The target was an LprI family lysozyme inhibitor from Acetobacteraceae, possibly a single domain of a longer protein. Its site combined a loop near the start of the chain with neighbouring helices and the short loop between them.

Target sequence: MRKTLPLAILFSIASGAHLPLAEPAGQETDGCLAPLNTAAIVTCLDTEAEAWDQRLNTAYAALQKRIFPQQREPLRAAQRLWIHYRDANCRFYGAQDGSIRQIEVALCRRDMTRSRARELDAAMPAH

The binder was a nanobody of 121 residues, numbered sequentially rather than by an antibody scheme.

Starting sequence: QVQLVESGGGLVQAGGSLRLSCAASGFTTSDYIMHWYRQAPGKEREWVAAIIGIFGSTHYADSVKGRFTISRDNAKNTVYLQMNSLKPEDTAVYYCNVNILQDDGNLEQYWGQGTQVTVSS

Predicted structure:
């Protein structure tokens, strides 16, 4: 189940308005773990996870068009199982004490979705 | 009092390896993100790697992926950066940074003094 982004919009992870003044001059290049607020970190990770989800869906659709017909149902079944596995796996990382669990769940979802999208891209038949 | 002390820097030839250590003290929570940053002369400080939470998931800048490894030893309260296949462009002061989650959802940031790494051609 995916959170909406309205709370995330309140916490800019881009430069300027809410970043600490002066000290970490290069912090802007380390992605979603740089902000000094949990909601901003989670929002950034959720945004990246959504972008990877779109890439994953594109790769899946393209792959379905290019594979042999007898491969189509196995791919569909594998993807269905993978979605359930991701959801269960990320719940495991989130079942802990401490508020950091929100960040760890968001990391889990982004990283697993990115890895699967890359896996399907790599499975694309070459020319 | 939160304190971070880096060590392990030095001079090494290109292709070589170094292991940096960051000894941490003064906090008791596991709700933190530990980072390595680096700053070369005349350049902005650049993020290198992070290790987060109880499970210790790791994250890397593209420029160091596959060459550097962040890890930690919770018994010693120490974070490491193993740097392999070093290049002259890795020359910098390396800083340990911890961001500690507060009850209000903000993270409070602390820095070490830095340790110099010099990679000669």
């Amino acid at each position: 189940m995916r959170k909406t982004l309205p709370l995330a919009i309140l916490f800019s992870i881009a430069s300027g308005a809410h970043l600490p003044l002066a000290e970490p001059a290069g912090q802007e290049t380390d992605g979603c773990l740089a902000p000094l607020n949990t909601a901003a970190i989670v929002t950034c990770l959720d945004t990246e996870a959504e972008a990877w989800d779109q890439r994953l869906n594109t790769a899946y659709a393209a792959l379905q068009k290019r594979i042999f017909p007898q491969q189509r149902e196995p791919l569909r079944a594998a993807q269905r199982l993978w979605i359930h596995y991701r959801d269960a796996n990320c719940r495991f990382y989130g079942a802990q004490d401490g508020s950091i669990r929100q960040i760890e769940v968001a990391l889990c979802r982004r990283d697993m979705t990115r890895s699967r999208a890359r896996e399907l891209d790599a499975a694309m038949p070459a020319h | 009092q939160v304190q971070l002390v880096e060590s392990g820097g030095g001079l090494v030839q290109a292709g070589g390896s170094l292991r940096l250590s960051c000894a941490a003290s003064g906090f008791t929570t596991s709700d933190y993100i530990m980072h390595w940053y680096r700053q070369a002369p005349g350049k902005e400080r650049e993020w290198v790697a992070a290790i987060i939470g109880i499970f210790g998931s790791t994250h890397y800048a593209d420029s160091v992926k596959g060459r550097f490894t962040i890890s930690r030893d919770n018994a010693k309260n120490t974070v490491y950066l193993q740097m392999n296949s070093l290049k002259p462009e890795d020359t910098a002061v390396y800083y340990c940074n911890v961001n500690i989650l507060q009850d209000d959802g903000n993270l409070e940031q602390y820095w070490g003094q830095g340790t110099q790494v010099t990679v000669s051609s």

All structures and outcomes here were computed, and none was measured in an experiment.

In the starting model, the binder's CDR2 lay against the target's helices, with Phe55 on Phe92 and Tyr93, and Ile52 on Ile100, Ile103 and Leu107. CDR3 ran along the target's Leu36 to Thr38. Both chains had a leucine numbered 107, so the two need keeping apart. Each variant was compared with the parent, meaning the best design up to that point.

What L107W produced was much weaker predicted binding. The binder's Leu107, in CDR3, had rested on the target's Leu36 and Asn37 and shared a main-chain hydrogen bond with Leu36. With tryptophan, the model could not place the binder reliably. The indole may have been too large to lie against this loop, and the starting design remained the parent.

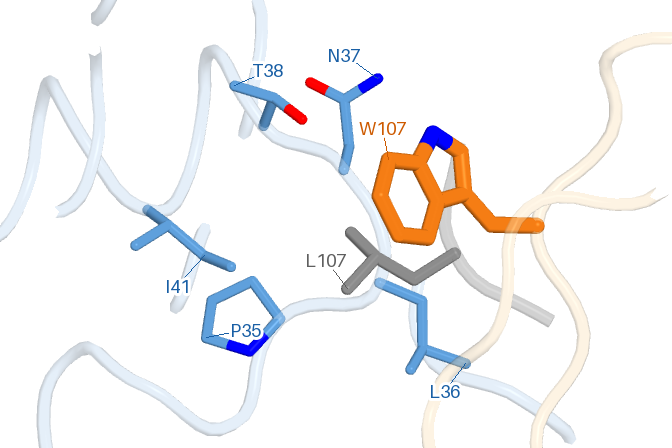
L107W overlaid on the parent's pose near the target's Leu36, Asn37 and Thr38, with the old side chain gray, the new one orange and target residues blue. In every panel, a dashed line is a polar contact in that particular model; the discussion ignores those that don't recur across predictions.

Under L101I, the predicted affinity moved upward. Leucine at this CDR3 position had touched the target's Ser99, and isoleucine reached Ile100 as well. Branching closer to the backbone plausibly brought nonpolar surface against that hydrophobic helix residue. Nearby, the binder's Leu107 picked up the target's Ile41, while its Asn99 stopped packing on Leu36. This variant became the parent.

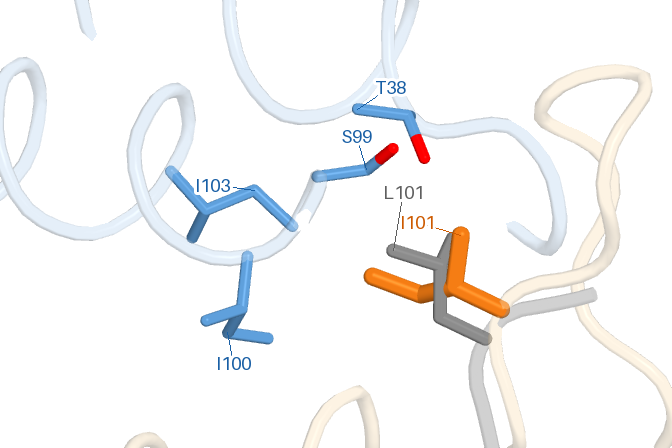
L101I beside the target's Ser99, Ile100 and Ile103.

Probably, I54H left the binder holding the target just as tightly, according to the model. Histidine gave up the contact that Ile54 of CDR2 had made with the target's Gln96, but kept the hydrogen bond from its backbone to Glu104. A main-chain bond can survive a change of side chain, which may explain the tolerance. The parent was retained.

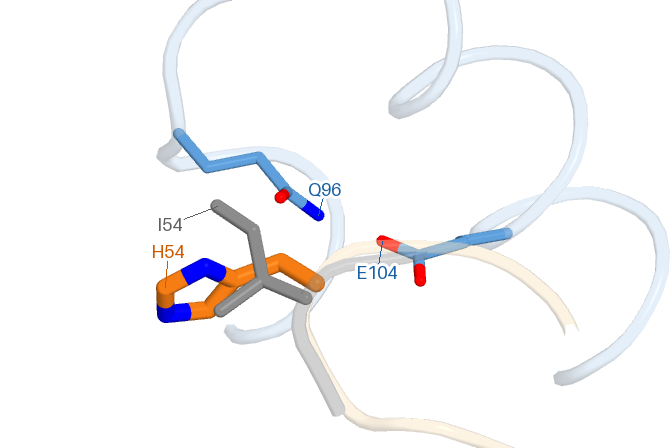
I54H with the target's Gln96 and Glu104.

The outcome of F55N was a large predicted loss of binding. The binder's Phe55 had lain on the target's aromatic pair, Phe92 and Tyr93, and the asparagine variant had no trustworthy docked structure. A small polar amide was presumably a poor cover for those rings. The substitution was dropped.

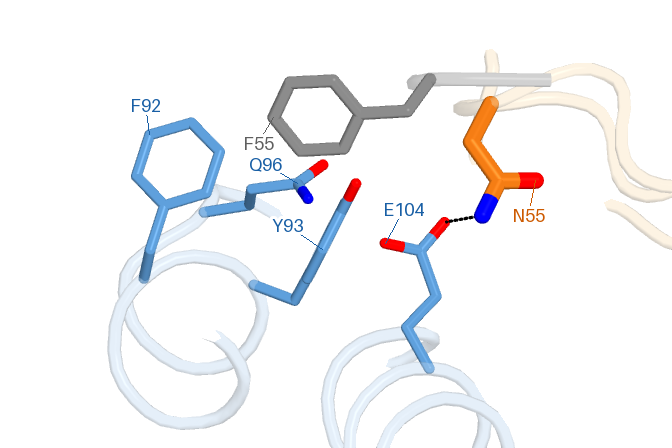
F55N with the target's Phe92, Tyr93, Gln96 and Glu104.

With A50L installed, the design was predicted to be an inferior binder. Ala50 of CDR2 had only grazed the target's Leu33, and leucine made full contact. However, the binder's His35 and His59 both lost their hold on Leu33, although His59 found a hydrogen bond to the target's Asp111. The larger side chain seemed to displace useful neighbours, so alanine stayed.

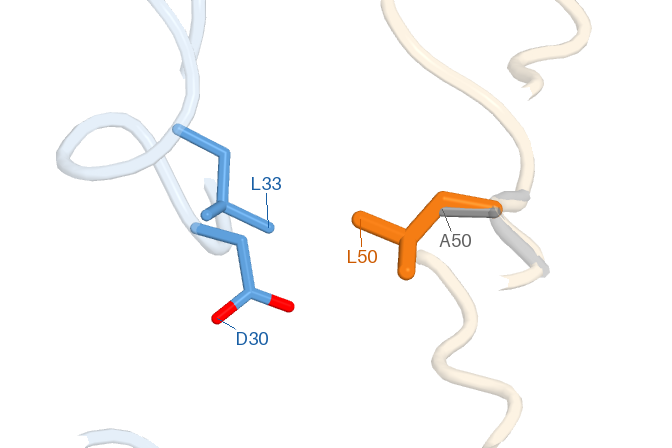
A50L near the target's Asp30 and Leu33, with the parent overlaid on the variant's pose.

When L107V was introduced, modelled binding to the target weakened. Valine still touched the target's Leu36 and Asn37, but lost Ile41 and the main-chain bond to Leu36. Farther off, the binder's Asp31 let go of Gly98 and Ser99, and the target's Glu28 gained a salt bridge with the binder's Lys65 at the price of lying near its like-charged Asp62. The short, branched side chain may have fitted the loop less well, and it was not kept.

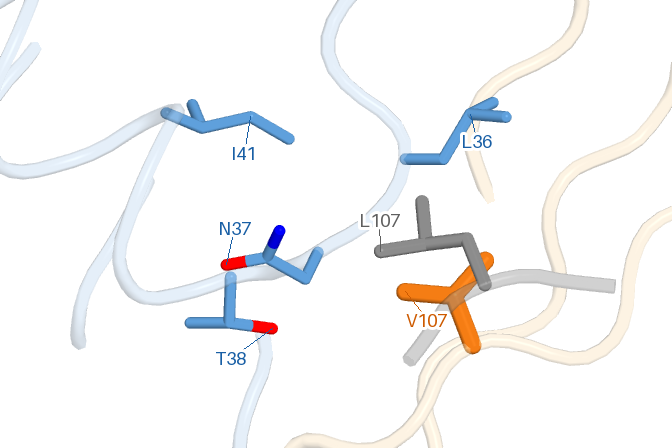
L107V beside the target's Leu36, Asn37, Thr38 and Ile41.

What S57D produced was far weaker computed binding. Ser57 of CDR2 had sat just within reach of the target's Leu107, and with aspartate no dependable pose emerged. One possible reason was that a carboxylate suited neither that nonpolar neighbour nor the acidic Glu104 close by. The parent was unchanged.

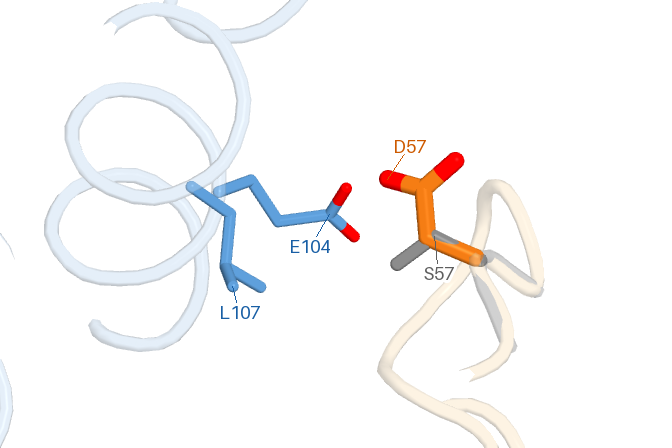
S57D overlaid on the parent's pose near the target's Glu104 and Leu107.

Under L107N, the modelled affinity rose. Asparagine still rested on the target's Leu36 but gave up the packing on Asn37 and Ile41. In place of the old main-chain pairing, its amide hydrogen-bonded to the Leu36 backbone and to Thr38. The binder's Ile101 also reached Ile103 and its Gln102 backbone bonded to Ser99, while Asp31 and Ile54 lost hydrogen bonds. The loop apparently offered polar partners that a hydrocarbon side chain could not use. This variant became the parent, now carrying L101I+L107N.

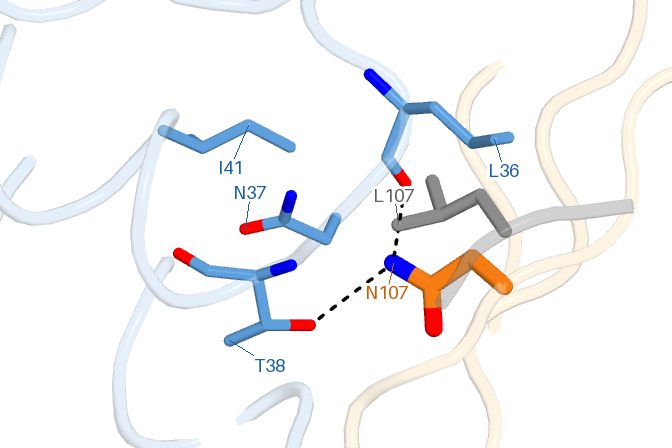
L107N beside the target's Leu36, Asn37, Thr38 and Ile41.

Probably, N107M left the binder holding the target far less tightly in the model. Methionine restored the main-chain bond to the target's Leu36 and the contact with Ile41, but could not replace the amide's hydrogen bonds. The new contacts of the binder's Ile101 and Gln102 also vanished. Recovering a leucine-like arrangement did not seem to compensate, and asparagine stayed.

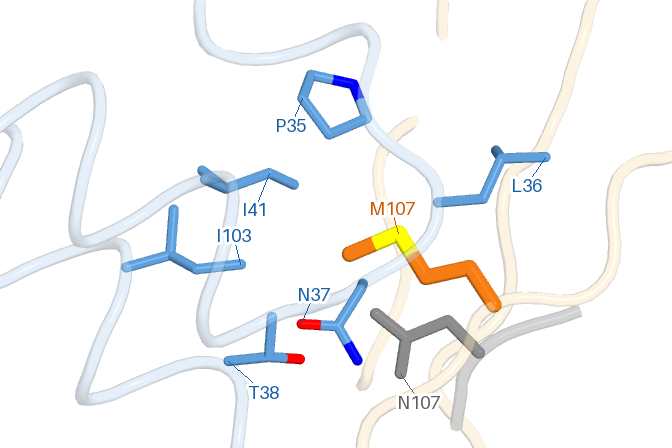
N107M with the target's Leu36, Thr38 and Ile41.

The outcome of Y32F was a loss of predicted binding. Both rings at this CDR1 position lay at the very edge of contact with the target's Ile100, and the only change elsewhere was that the binder's Ile52 gained Glu104. The contacts did not explain why removing the hydroxyl was costly. Tyrosine was retained.

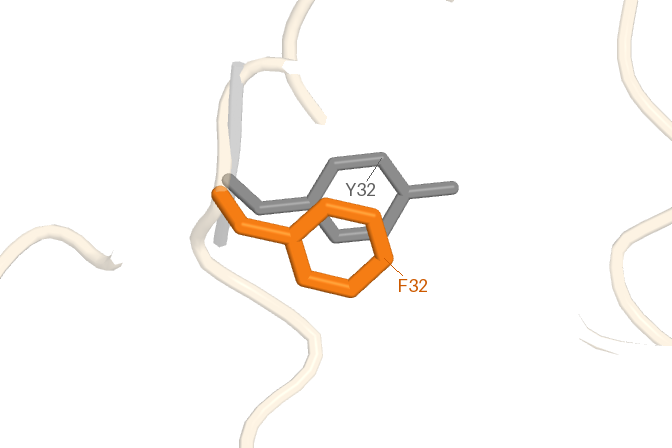
Y32F, with no target residue close enough to be drawn.

With F55V installed, the design was expected to be a far poorer binder. Valine lost the target's Phe92 and only brushed Tyr93. The binder shifted on the target, and its Gln102 lost the bond to Ser99. Being nonpolar was evidently not enough here, perhaps because valine lacked the reach and flat face of a ring. The substitution was discarded.

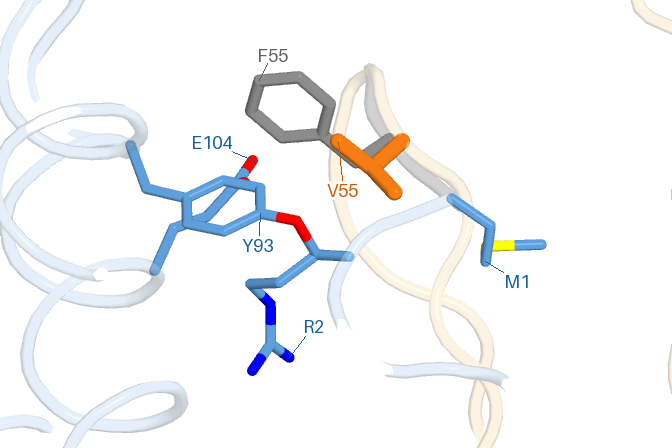
F55V near the target's Tyr93 and Glu104, with the parent overlaid on the variant's pose.

When H59F was introduced, predicted binding weakened sharply. Phenylalanine kept the contacts that His59 of CDR2 had made with the target's Leu33 and Leu107, and added Asp30, so lost packing was not the explanation. The position was ringed by the target's charged Asp30, Arg110 and Asp111, which may have preferred a polar imidazole to a purely hydrocarbon ring. Histidine stayed.

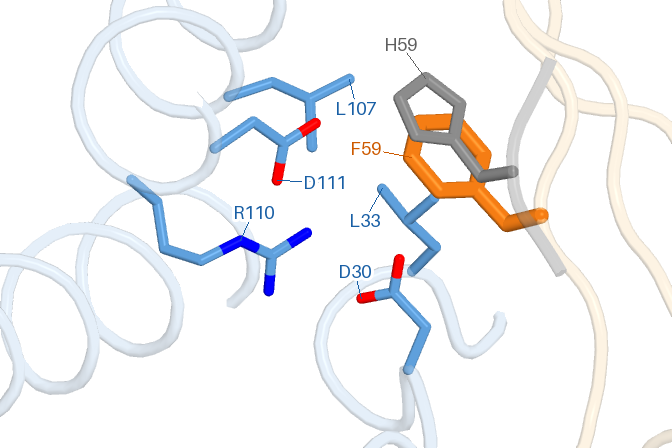
H59F among the target's Asp30, Leu33, Leu107, Arg110 and Asp111.

What F55L produced was weaker modelled binding. Leucine held on to the target's Tyr93 but not Phe92, and the binder's Asn107 no longer packed on Leu36. The penalty was milder than with valine or asparagine, suggesting that a longer nonpolar side chain could partly stand in for the ring. The parent kept phenylalanine.

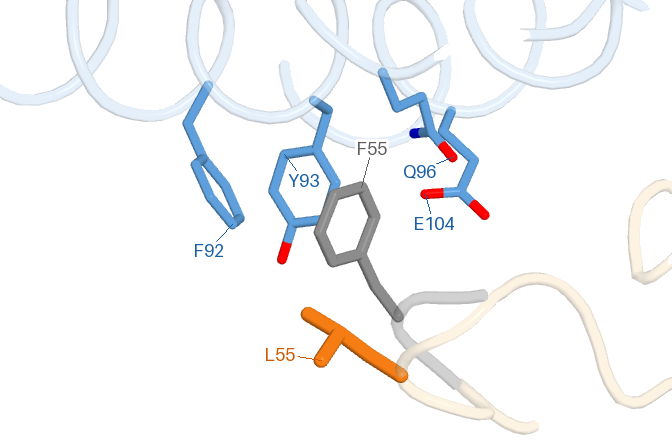
F55L with the target's Phe92, Tyr93, Gln96 and Glu104.

Under N107I, the computed affinity moved steeply downward. Isoleucine lay on the target's Leu36 and Asn37, with no polar group to bond to the Leu36 backbone or Thr38. The backbones of the binder's Asp103 and Gly105 gained bonds to Ser99 and Thr38, respectively, but these apparently did not make up for the missing amide. The variant was set aside.

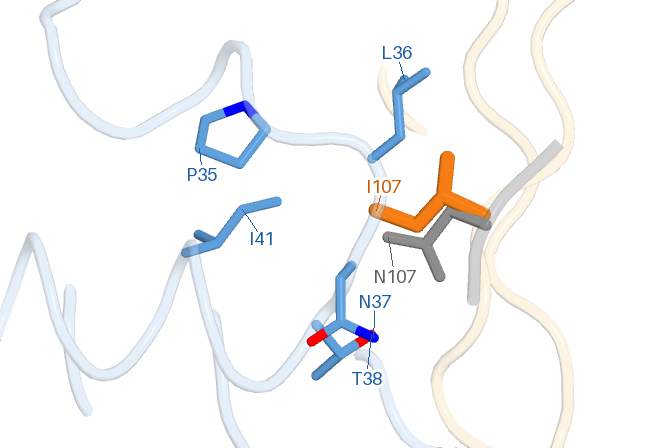
N107I near the target's Leu36, Asn37 and Thr38, with the parent overlaid on the variant's pose.

Probably, N107F left the binder much less tightly attached, as modelled. The ring covered the target's Leu36, Asn37 and Ile41, yet the amide's hydrogen bonds were gone, as were the binder's Ile101 contact with Ile103 and its Gln102 bond to Ser99. As with methionine and isoleucine, nonpolar packing looked a poor trade for polar bonding at this position. Asparagine remained.

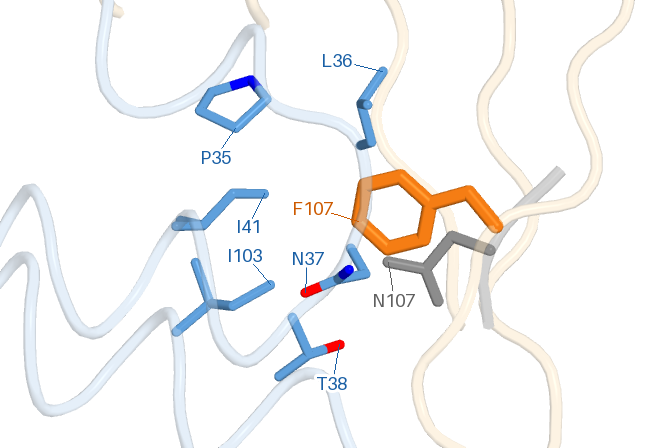
N107F with the target's Leu36, Asn37, Thr38 and Ile41.

The outcome of N99Y was a predicted gain in binding. In the parent, Asn99 of CDR3 had hydrogen-bonded to the backbone of the target's Pro35 and Leu36. Tyrosine bonded to the Ala34 backbone instead and laid its ring against Ala34, Pro35 and Leu36, although the binder's Ile101 lost Ile103. The likely advantage was that tyrosine could cover this nonpolar stretch while still satisfying a backbone group. This variant became the parent.

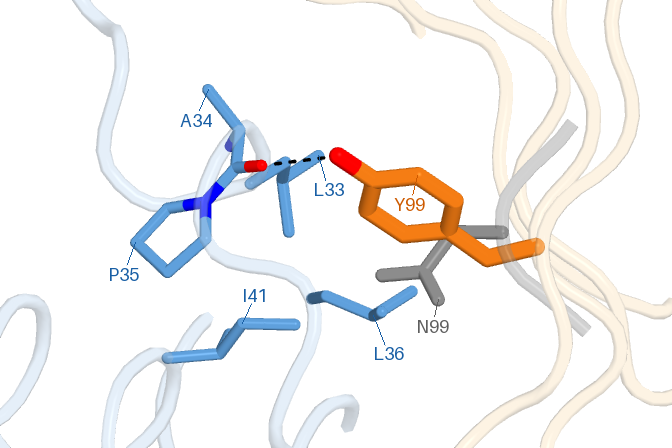
N99Y beside the target's Ala34, Pro35 and Leu36.

With F55Y installed, the design was predicted to be an equivalent binder. Tyrosine packed on the target's Tyr93 but no longer on Phe92. Leucine had shown the same pattern and fared worse, so an aromatic ring at this position seemed to matter more than the Phe92 contact itself. With nothing gained, the parent was kept.

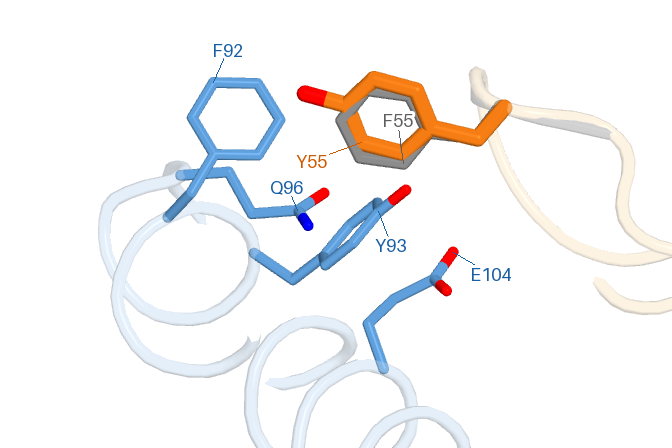
F55Y with the target's Phe92, Tyr93, Gln96 and Glu104.

When I101Y was introduced, the expected binding weakened greatly. Tyrosine kept the target's Ile100 and reached Thr38 and Ile103 too. Around it, however, the binder's Asp31 lost Ile100, and the backbones of Gln102 and Gly105 lost their bonds to Ser99 and Asn37. The bulky ring probably pushed CDR3 away from its partners, and isoleucine was retained.

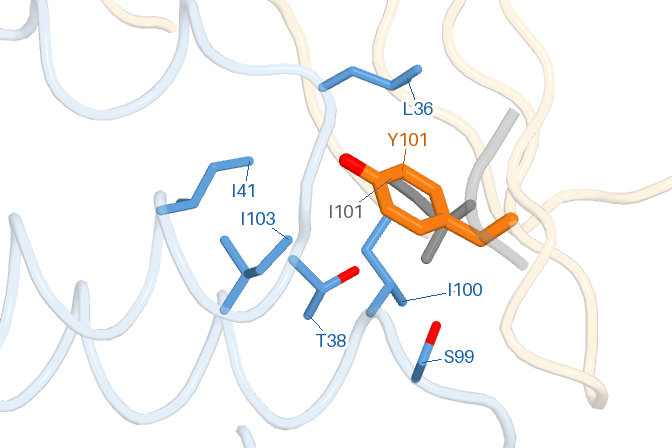
I101Y among the target's Thr38, Ser99, Ile100 and Ile103.

The best design overall carried N99Y+L101I+L107N, all in CDR3. Its interface was modelled with confidence, and its predicted binding was far better than that of the starting design.

Final sequence: QVQLVESGGGLVQAGGSLRLSCAASGFTTSDYIMHWYRQAPGKEREWVAAIIGIFGSTHYADSVKGRFTISRDNAKNTVYLQMNSLKPEDTAVYYCNVYIIQDDGNNEQYWGQGTQVTVSS

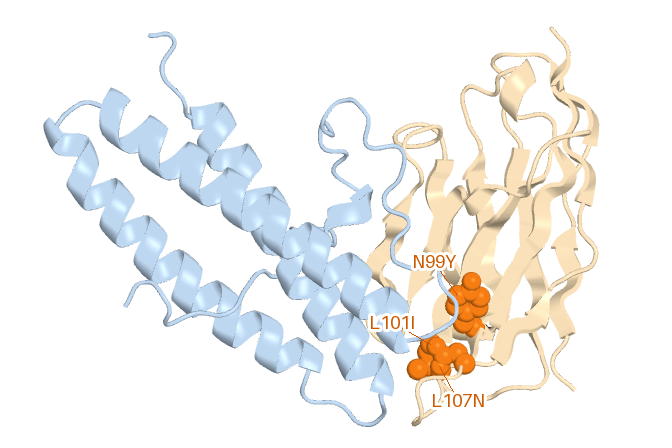
The final complex, with the target pale blue, the binder pale orange and the side chains that differ from the start as orange spheres.

The predictions favored a binder that gripped both the loop and the helices. Along the target's Ala34 to Thr38, they favored tyrosine at binder position 99, for packing plus a hydrogen bond, and asparagine at 107, where every nonpolar side chain tried did less well. Against the target's Ile100, they favored compact isoleucine at 101 over leucine and especially over bulky tyrosine. Facing the target's Tyr93, position 55 did best with an aromatic ring, either phenylalanine or tyrosine. Around the target's Leu33, the models preferred a small alanine at 50, leaving room for the binder's His35 and His59; Ile52, never varied, spanned that leucine and the hydrophobic helix face. Position 54 tolerated histidine, whereas aspartate at 57 and phenylalanine at 32 or 59 were changes to avoid. Added contacts tended not to help when they displaced neighbours or cost hydrogen bonds.